The target is shikimate kinase from Syntrophobacteraceae: MKKGKIALIGFRATGKSLVGKILAMKTHWPLVDMDKELIASLGQDIDSYVRTYGWESFREAESKLLHALAERERLVVSTGGGVIERTVNREKLKEQFFVVWLRASPETIHARLLQDPETGANRPPLTHLPMENEIEEVLRRRAPLYEEIADLILDTDDASPEELVSRIILSAASS

The starting binder is a nanobody, numbered sequentially like the target: DVQLVESGGGLVQPGGSLRLSCAASESAFSVFSMAWYRQGPGEQRELVAVIAWDDAIRYADSVKGRFTISRDNAKNMVYLLMSNLRPEDTAVYYCNRVNSEPWGQGTQVTVSS

Predicted structure:
């Protein structure tokens, strides 16, 4: 097993949190949700922080957390969708983690974002933006970056979280 | 799973001090943001203090200047030093990872003359 730590990468709403919880439960490894830890250290929501201090400042904090996590073993890490934007992060993920890309179609992502009670309450009724087009454009740009570093690529559109976790454990054990 | 055991509560007079301790069994303790919460009688649990994974510290306005959070990563411990205690600080105090379940038993702090 590669270094004994697993990183889940992929766009938001692809199941990283749920798969991460089940994976942590079955491996008996702690789960770190990077967005939760960043919110704690920055003292505010990511959107609010970025509006005030910009993306570069947020990406720096994200990189510092990833570096600290890379020093640990026996860890499941759920990453933010944009963690792969910085080259240094992609290098760290590829070198230190067994990397799993949880992938879903733009249609599946869109549907999940609309049904998320937290996200849905804050976004869909008032949006004039073509969300599905935004998802497609961002995913098209990011997909090569996810693919570059992934050790395992799993489609989540029609698979149960338990099936996905079983495949992750099997693949990590044989690597 | 992380096990968290709170201790150090007790009965104290207004103006007094207490130090709460939280022992964690987690091997990755140093990469977690930790917090103290409290729940008074008939109230919702509220955040009291945070010490983040990078040692950034934040306090609820009601305790600023009176409470001090700290951590010892070598011992997997989080502390809350409470000074100048007031009756409204009476609560069960819990430590946990930020925004996480489950909760421990907590430790009762009672401030009464």
């Amino acid at each position: 097993m590669k270094k004994g730590k697993i990183a889940l990468i992929g766009f938001r709403a692809t199941g990283k949190s749920l798969v991460g919880k089940i994976l942590a439960m079955k491996t008996h490894w702690p789960l770190v949700d990077m967005d939760k830890e960043l919110i704690a250290s920055l003292g505010q929501d990511i959107d609010s922080y970025v509006r005030t201090y910009g993306w570069e400042s947020f990406r720096e904090a994200e990189s510092k957390l990833l570096h600290a996590l890379a020093e640990r073993e026996r860890l499941v890490v759920s990453t933010g969708g944009g963690v792969i934007e910085r080259t240094v992060n992609r290098e760290k993920l590829k070198e230190q983690f067994f990397v799993v890309w949880l992938r879903a179609s733009p249609e599946t992502i869109h549907a999940r974002l609309l049904q998320d009670p937290e996200t849905g309450a804050n976004r869909p009724p008032l949006t004039h933006l073509p969300m599905e087009n935004e998802i497609e454009e961002v995913l098209r740009r990011r997909a090569p970056l996810y693919e570059e570093i992934a050790d395992l690529i799993l489609d989540t559109d029609d698979a149960s979280p338990e099936e996905l976790v079983s495949r992750i454990i099997l693949s990590a054990a044989s690597s | 799973d992380v096990q968290l055991v709170e201790s150090g509560g007790g009965l104290v007079q207004p103006g007094g001090s207490l130090r709460l301790s939280c022992a964690a069994s987690e091997s990755a303790f140093s990469v977690f943001s930790m917090a103290w919460y409290r729940q008074g009688p008939g109230e919702q649990r509220e955040l009291v203090a945070v010490i983040a994974w990078d040692d950034a510290i934040r306090y609820a306005d009601s305790v600023k200047g009176r409470f001090t959070i700290s951590r010892d990563n070598a011992k997997n411990m989080v502390y809350l030093l409470m000074s100048n205690l007031r009756p409204e600080d009476t609560a069960v105090y819990y430590c946990n990872r930020v925004n996480s379940e489950p909760w421990g038993q907590g430790t009762q702090v009672t401030v009464s003359s």

All structures and binding changes here are computed predictions, not experimental observations.

## Step 1: Asn99

After changing asparagine 99 to aspartate in CDR3, the complex is predicted to be more stable. Asn99 only grazes the target's Lys36, whereas Asp99 rests against it and forms a hydrogen bond through its own backbone. That closer fit may outweigh the hydrogen bond lost between the binder's Trp53 and the target's Ser41. This becomes the working design.

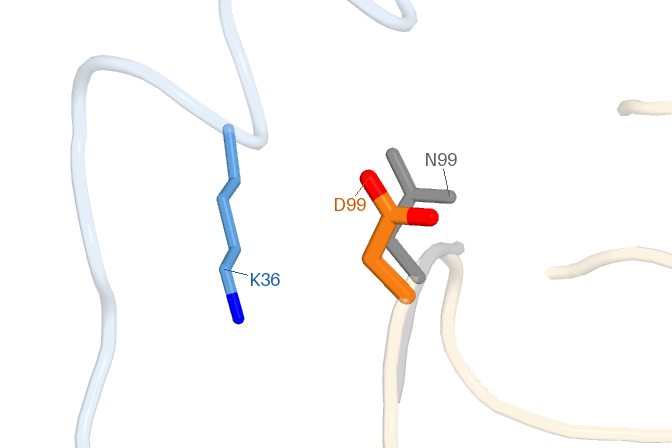
Asparagine 99 to aspartate beside Lys36, with the old side chain gray, the new one orange and target residues blue. Each close-up shows one of several predicted models, with close polar atoms joined by dashes; the text goes by what most predictions agree on, which may be fewer bonds.

## Step 2: Glu26 and Glu101

With glutamate 26 to tyrosine and glutamate 101 to leucine, the modelled variant binds about as favorably as the working design. Tyr26 gives up the glutamate's contact with the target's Pro30, which seems dispensable, and neither residue at 101 holds a steady contact. The edits are not kept.

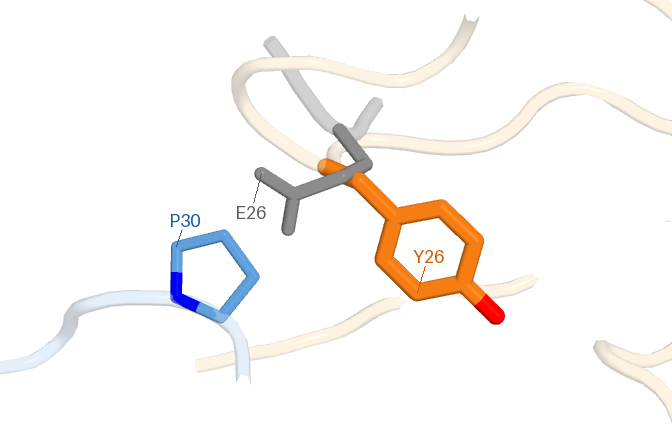
Glutamate 26 to tyrosine, with the target's Pro30.

## Step 3: Trp53 and Asp54

Tryptophan 53 to arginine with aspartate 54 to leucine brings a large loss in predicted affinity. In the working design, Trp53 lies against the target's helical residues Glu37, Ser41, Lys64, Leu65 and Ala68, while Asp54 hydrogen-bonds to Ser41. The variant cannot be placed reliably on the target. Losing the broad aromatic ring, the polar partner or both could be responsible, and both original residues stay.

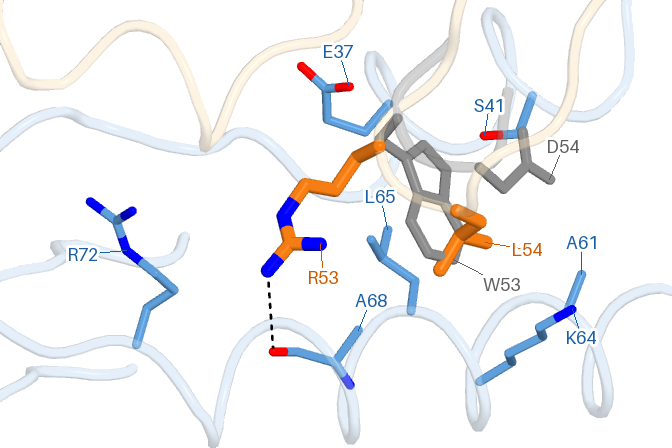
Tryptophan 53 to arginine and aspartate 54 to leucine, with target residues including Glu37, Ser41 and Leu65.

## Step 4: Ala56 and Glu101

Where alanine 56 to threonine and glutamate 101 to tyrosine are made, predicted affinity is preserved. Thr56 makes less contact with the target's Ser41 than alanine does, and position 101 remains unengaged. The binder's Trp53 gains hydrogen bonds to the target's Ser41 and Glu37 backbone, without a net benefit. The working design is unchanged.

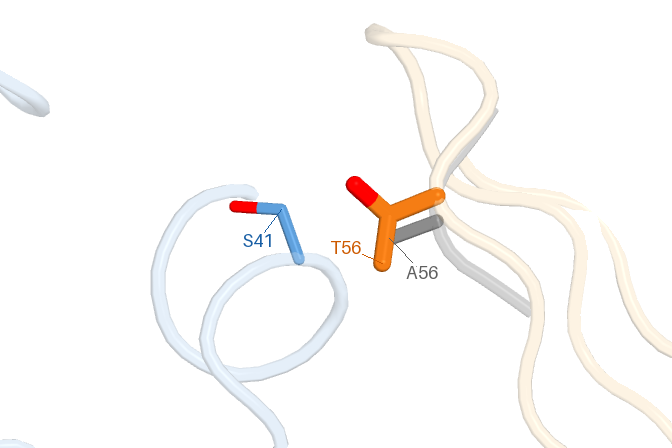
Alanine 56 to threonine, with the target's Ser41.

## Step 5: Ser27 and Ser33

With serine 27 to aspartate and serine 33 to lysine, binding is expected to decrease sharply. Ser27 normally bonds through its backbone to the target's Arg72, and Ser33 hydrogen-bonds to the target's Glu37 through both backbone and side chain. The variant's binding position is uncertain. Lysine could complement glutamate in charge but may be too long for this spot, though its effect is not isolated. Both edits are dropped.

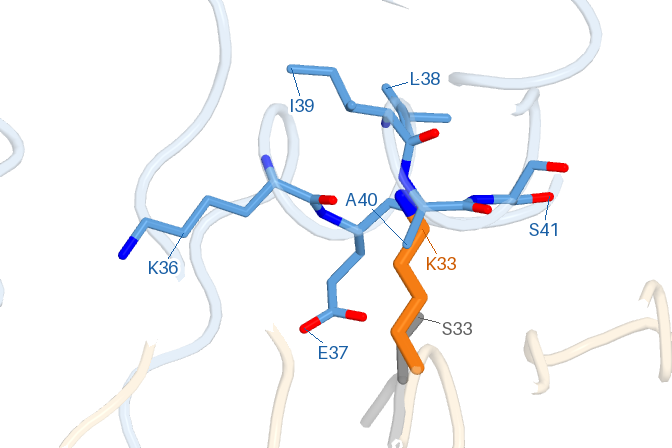
Serine 33 to lysine, laid onto the earlier design's pose, with the target's Lys36 through Ser41.

## Step 6: Ala52 and Arg58

Following alanine 52 to proline and arginine 58 to lysine, the predicted complex is less stable. Pro52 still meets the target's Ala40 and Ser41. Lys58 stays against the target's Gly43, while the hydrogen bond from this position moves from the backbone of Ala40 to that of Ser41. Such similar contacts do not explain the loss, though proline might strain CDR2. Neither edit stays.

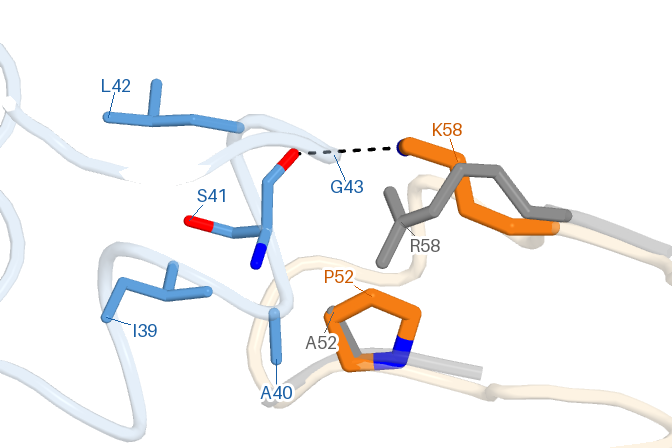
Alanine 52 to proline and arginine 58 to lysine, with the target's Ile39 through Gly43.

## Step 7: Ala52 and Arg97

In the model, the variant with alanine 52 to serine and arginine 97 to valine binds far less favorably than the working design. Ser52 keeps contact with the target's Ser41 but loses Ala40. Arg97 forms a salt bridge with the target's Glu37 and a hydrogen bond to its Leu31 backbone, and short, nonpolar valine supplies neither. That is a plausible cause, although the serine may contribute. The pair is discarded.

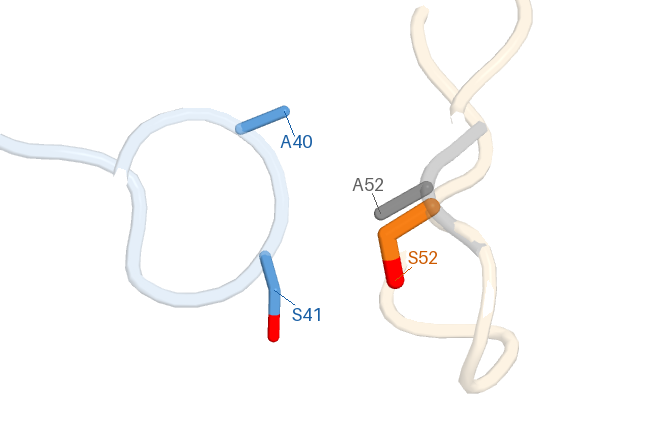
Alanine 52 to serine, with the target's Ala40 and Ser41.

## Step 8: Phe32 and Arg58

Phenylalanine 32 to leucine with arginine 58 to proline gives a large predicted loss of affinity. Phe32 sits against the target's Pro30 and Val32, whereas leucine only brushes Val32 and Glu37. Pro58 cannot donate arginine's hydrogen bond to the target's Ala40 backbone and hardly reaches Gly43. The binder's Ala52 also loses contact with Ala40, suggesting that CDR2 sits less snugly. Neither edit is retained.

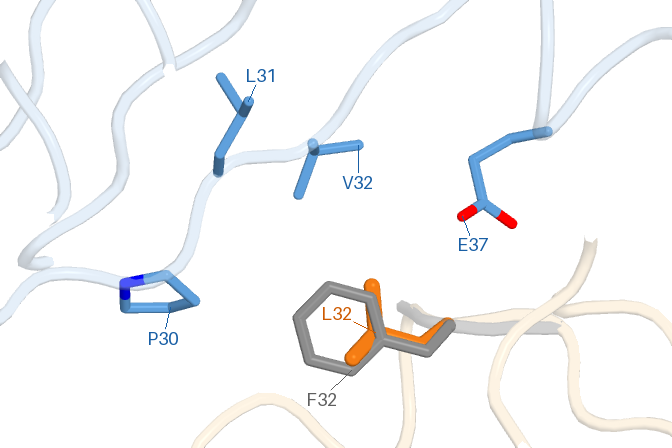
Phenylalanine 32 to leucine, with the target's Pro30, Leu31, Val32 and Glu37.

## Step 9: Ser30 and Ala56

Where serine 30 to aspartate and alanine 56 to lysine are made, predicted affinity climbs. Ser30's hydrogen bond to the target's Arg72 gives way to close contact and a salt bridge from Asp30. Lys56 has less contact with the target's Ser41 than alanine, and the binder's Phe32 picks up the target's Leu31. The charge pairing is the likeliest explanation, though it is not tested alone. Both edits enter the working design.

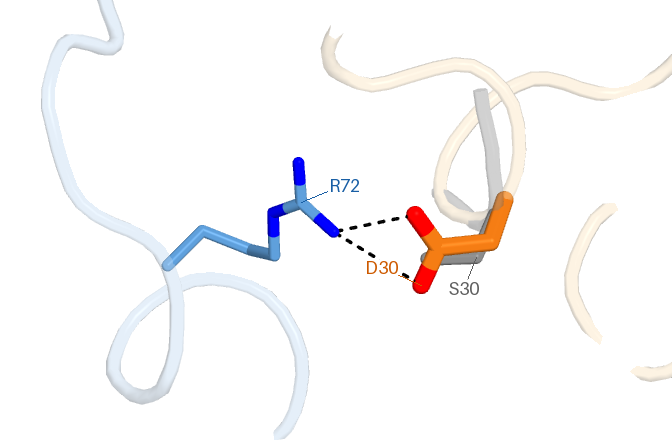
Serine 30 to aspartate, with the target's Arg72.

## Step 10: Val50 and Ala52

Once valine 50 to isoleucine and alanine 52 to leucine are introduced, binding is expected to fall steeply. Ile50 skims the target's Ala40 as valine does, and Leu52 still meets Ala40 and Ser41. Elsewhere, the binder's Ser27 and Asp54 lose their hydrogen bonds to the target's Arg72 and Ser41, respectively, and Trp53 leaves the target's Glu37. The added bulk may push the surfaces apart. The smaller residues stay.

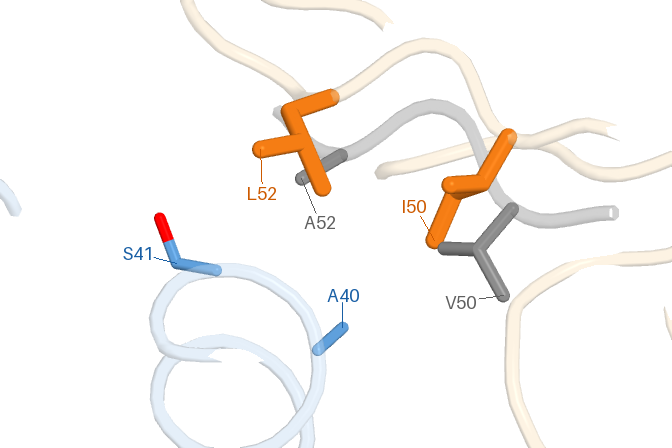
Valine 50 to isoleucine and alanine 52 to leucine, with the target's Ala40 and Ser41.

## Step 11: Ser27

Following serine 27 to glutamate, the computed complex is about equally stable. A backbone hydrogen bond to the target's Arg72 is traded for a salt bridge with its Arg74, apparently an even exchange. Ser27 is retained. This tolerance of an acid also points toward Lys33 as the greater problem in step 5.

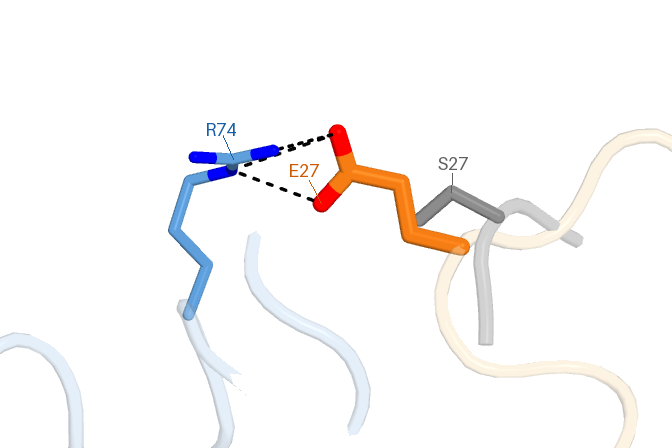
Serine 27 to glutamate, with the target's Arg74.

## Step 12: Asp30 and Val98

The modelled variant with aspartate 30 to tyrosine and valine 98 to threonine binds less favorably than the working design. Tyr30 touches and hydrogen-bonds to the target's Arg72 but cannot form a salt bridge. Thr98 keeps valine's contact with the target's Ala40, while the binder's Phe32 loses the target's Leu31. The result fits a preference for negative charge at 30, without ruling out a cost from threonine. Both edits are set aside.

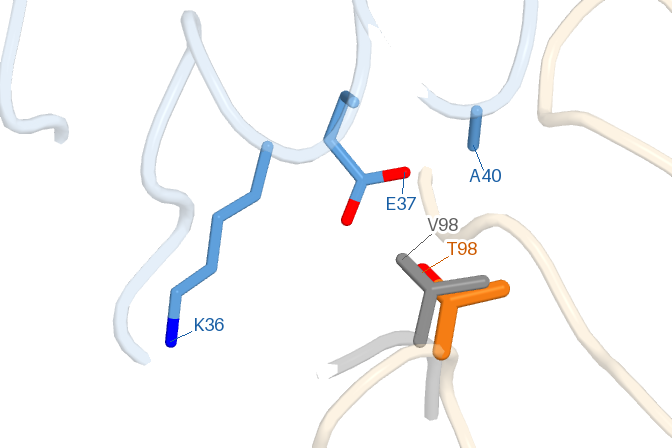
Valine 98 to threonine, with the target's Lys36, Glu37 and Ala40.

## Step 13: Phe32 and Arg58

Phenylalanine 32 to valine with arginine 58 to histidine yields a gain in predicted affinity. Val32 gives up the ring's contacts with the target's Pro30 and Leu31 and only grazes Val32 and Glu37 on the target. His58 stays against the target's Gly43 and extends arginine's hydrogen bonding from the Ser41 backbone to those of Ala40 and Gly43 as well. The binder's Val50 settles against the target's Ala40, and Arg97 regains its salt bridge with the target's Glu37.

Histidine may suit this helix end well, although the smaller valine could also help the binder settle. In hindsight, proline looks the likelier problem in step 8. Both edits join the working design.

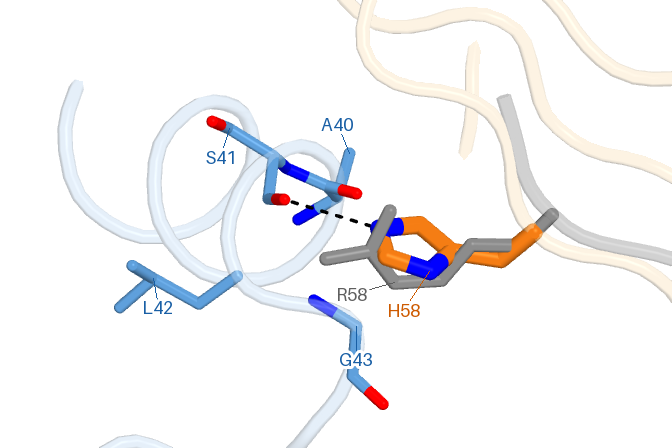
Arginine 58 to histidine, with the target's Ala40 through Gly43.

## Step 14: Asp99

Where aspartate 99 to glutamine is made, predicted affinity holds steady. Gln99 keeps both the close contact and the backbone hydrogen bond with the target's Lys36. Since a neutral residue does as well, the gain in step 1 probably reflects fit more than charge. Asp99 stays.

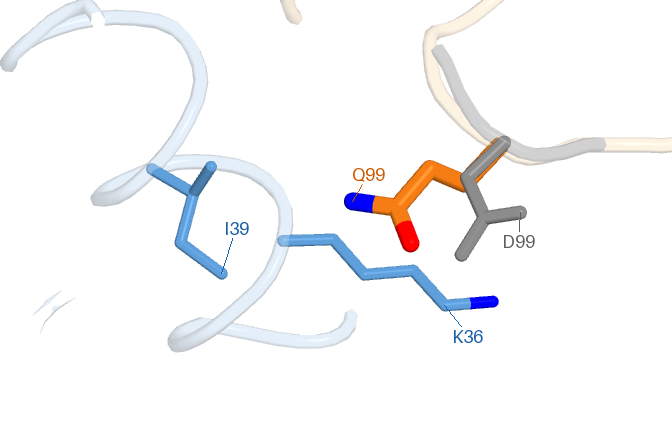
Aspartate 99 to glutamine, with the target's Lys36 and Ile39.

## Step 15: Val31 and Ala52

With valine 31 to arginine and alanine 52 to proline, binding is expected to drop sharply. The original residues meet the target's Leu69 and Arg72, and its Ala40 and Ser41, respectively, but the variant has no dependable placement. Arg31 would put a long, positive side chain beside a leucine and another arginine, which may add to any cost from proline. Neither edit is kept.

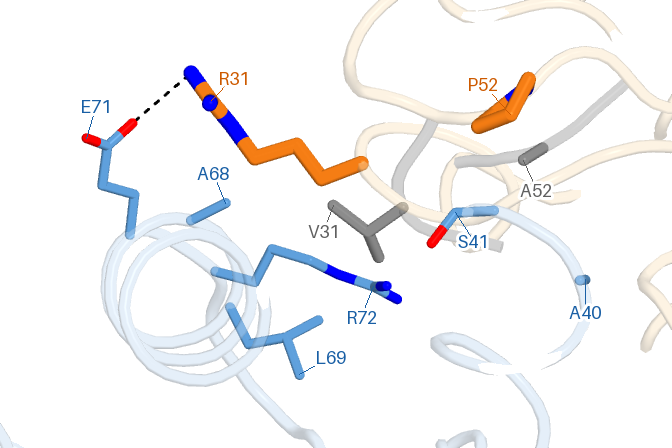
Valine 31 to arginine and alanine 52 to proline, with target residues including Ala40, Ser41, Leu69 and Arg72.

## What this target wants

The best design comes from step 13 and carries Asp30, Val32, Lys56, His58 and Asp99. It is predicted to bind far better than the starting nanobody, with a confidently modelled interface.

Its sequence is: DVQLVESGGGLVQPGGSLRLSCAASESAFDVVSMAWYRQGPGEQRELVAVIAWDDKIHYADSVKGRFTISRDNAKNMVYLLMSNLRPEDTAVYYCNRVDSEPWGQGTQVTVSS

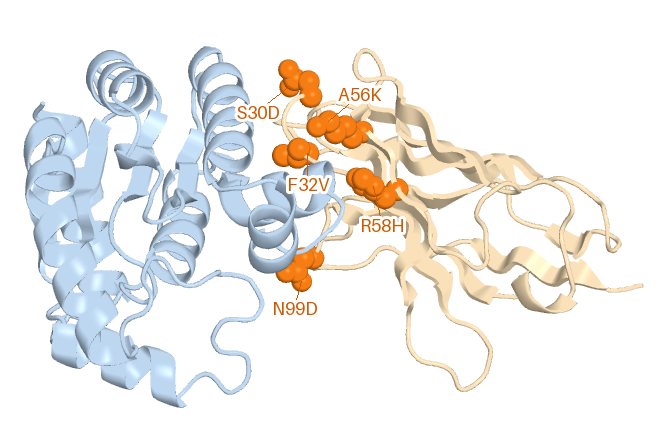
The final complex, with the target pale blue, the binder pale orange and side chains that differ from the start as orange spheres.

The predictions favor an acid at binder position 30 and a small hydrophobic residue at 31 facing the target's Arg72, with Ser33 and Arg97 engaging its Glu37. In CDR2 they favor compact residues at 50 and 52 against the target's Ala40, tryptophan at 53 across the helices, and Asp54 bonding to the target's Ser41. Histidine at 58, tested together with Val32, suits the target backbone from Ala40 to Gly43. Aspartate or glutamine at 99 fits the target's Lys36, while binder positions 26, 27, 56 and 101 appear more forgiving.

The predictions argue against long, positive side chains at 31 or 33, proline at 58, and giving up Trp53 or Arg97. Every variant replacing Ala52 also fares worse. These warnings all come from paired edits, so the share of each position remains uncertain.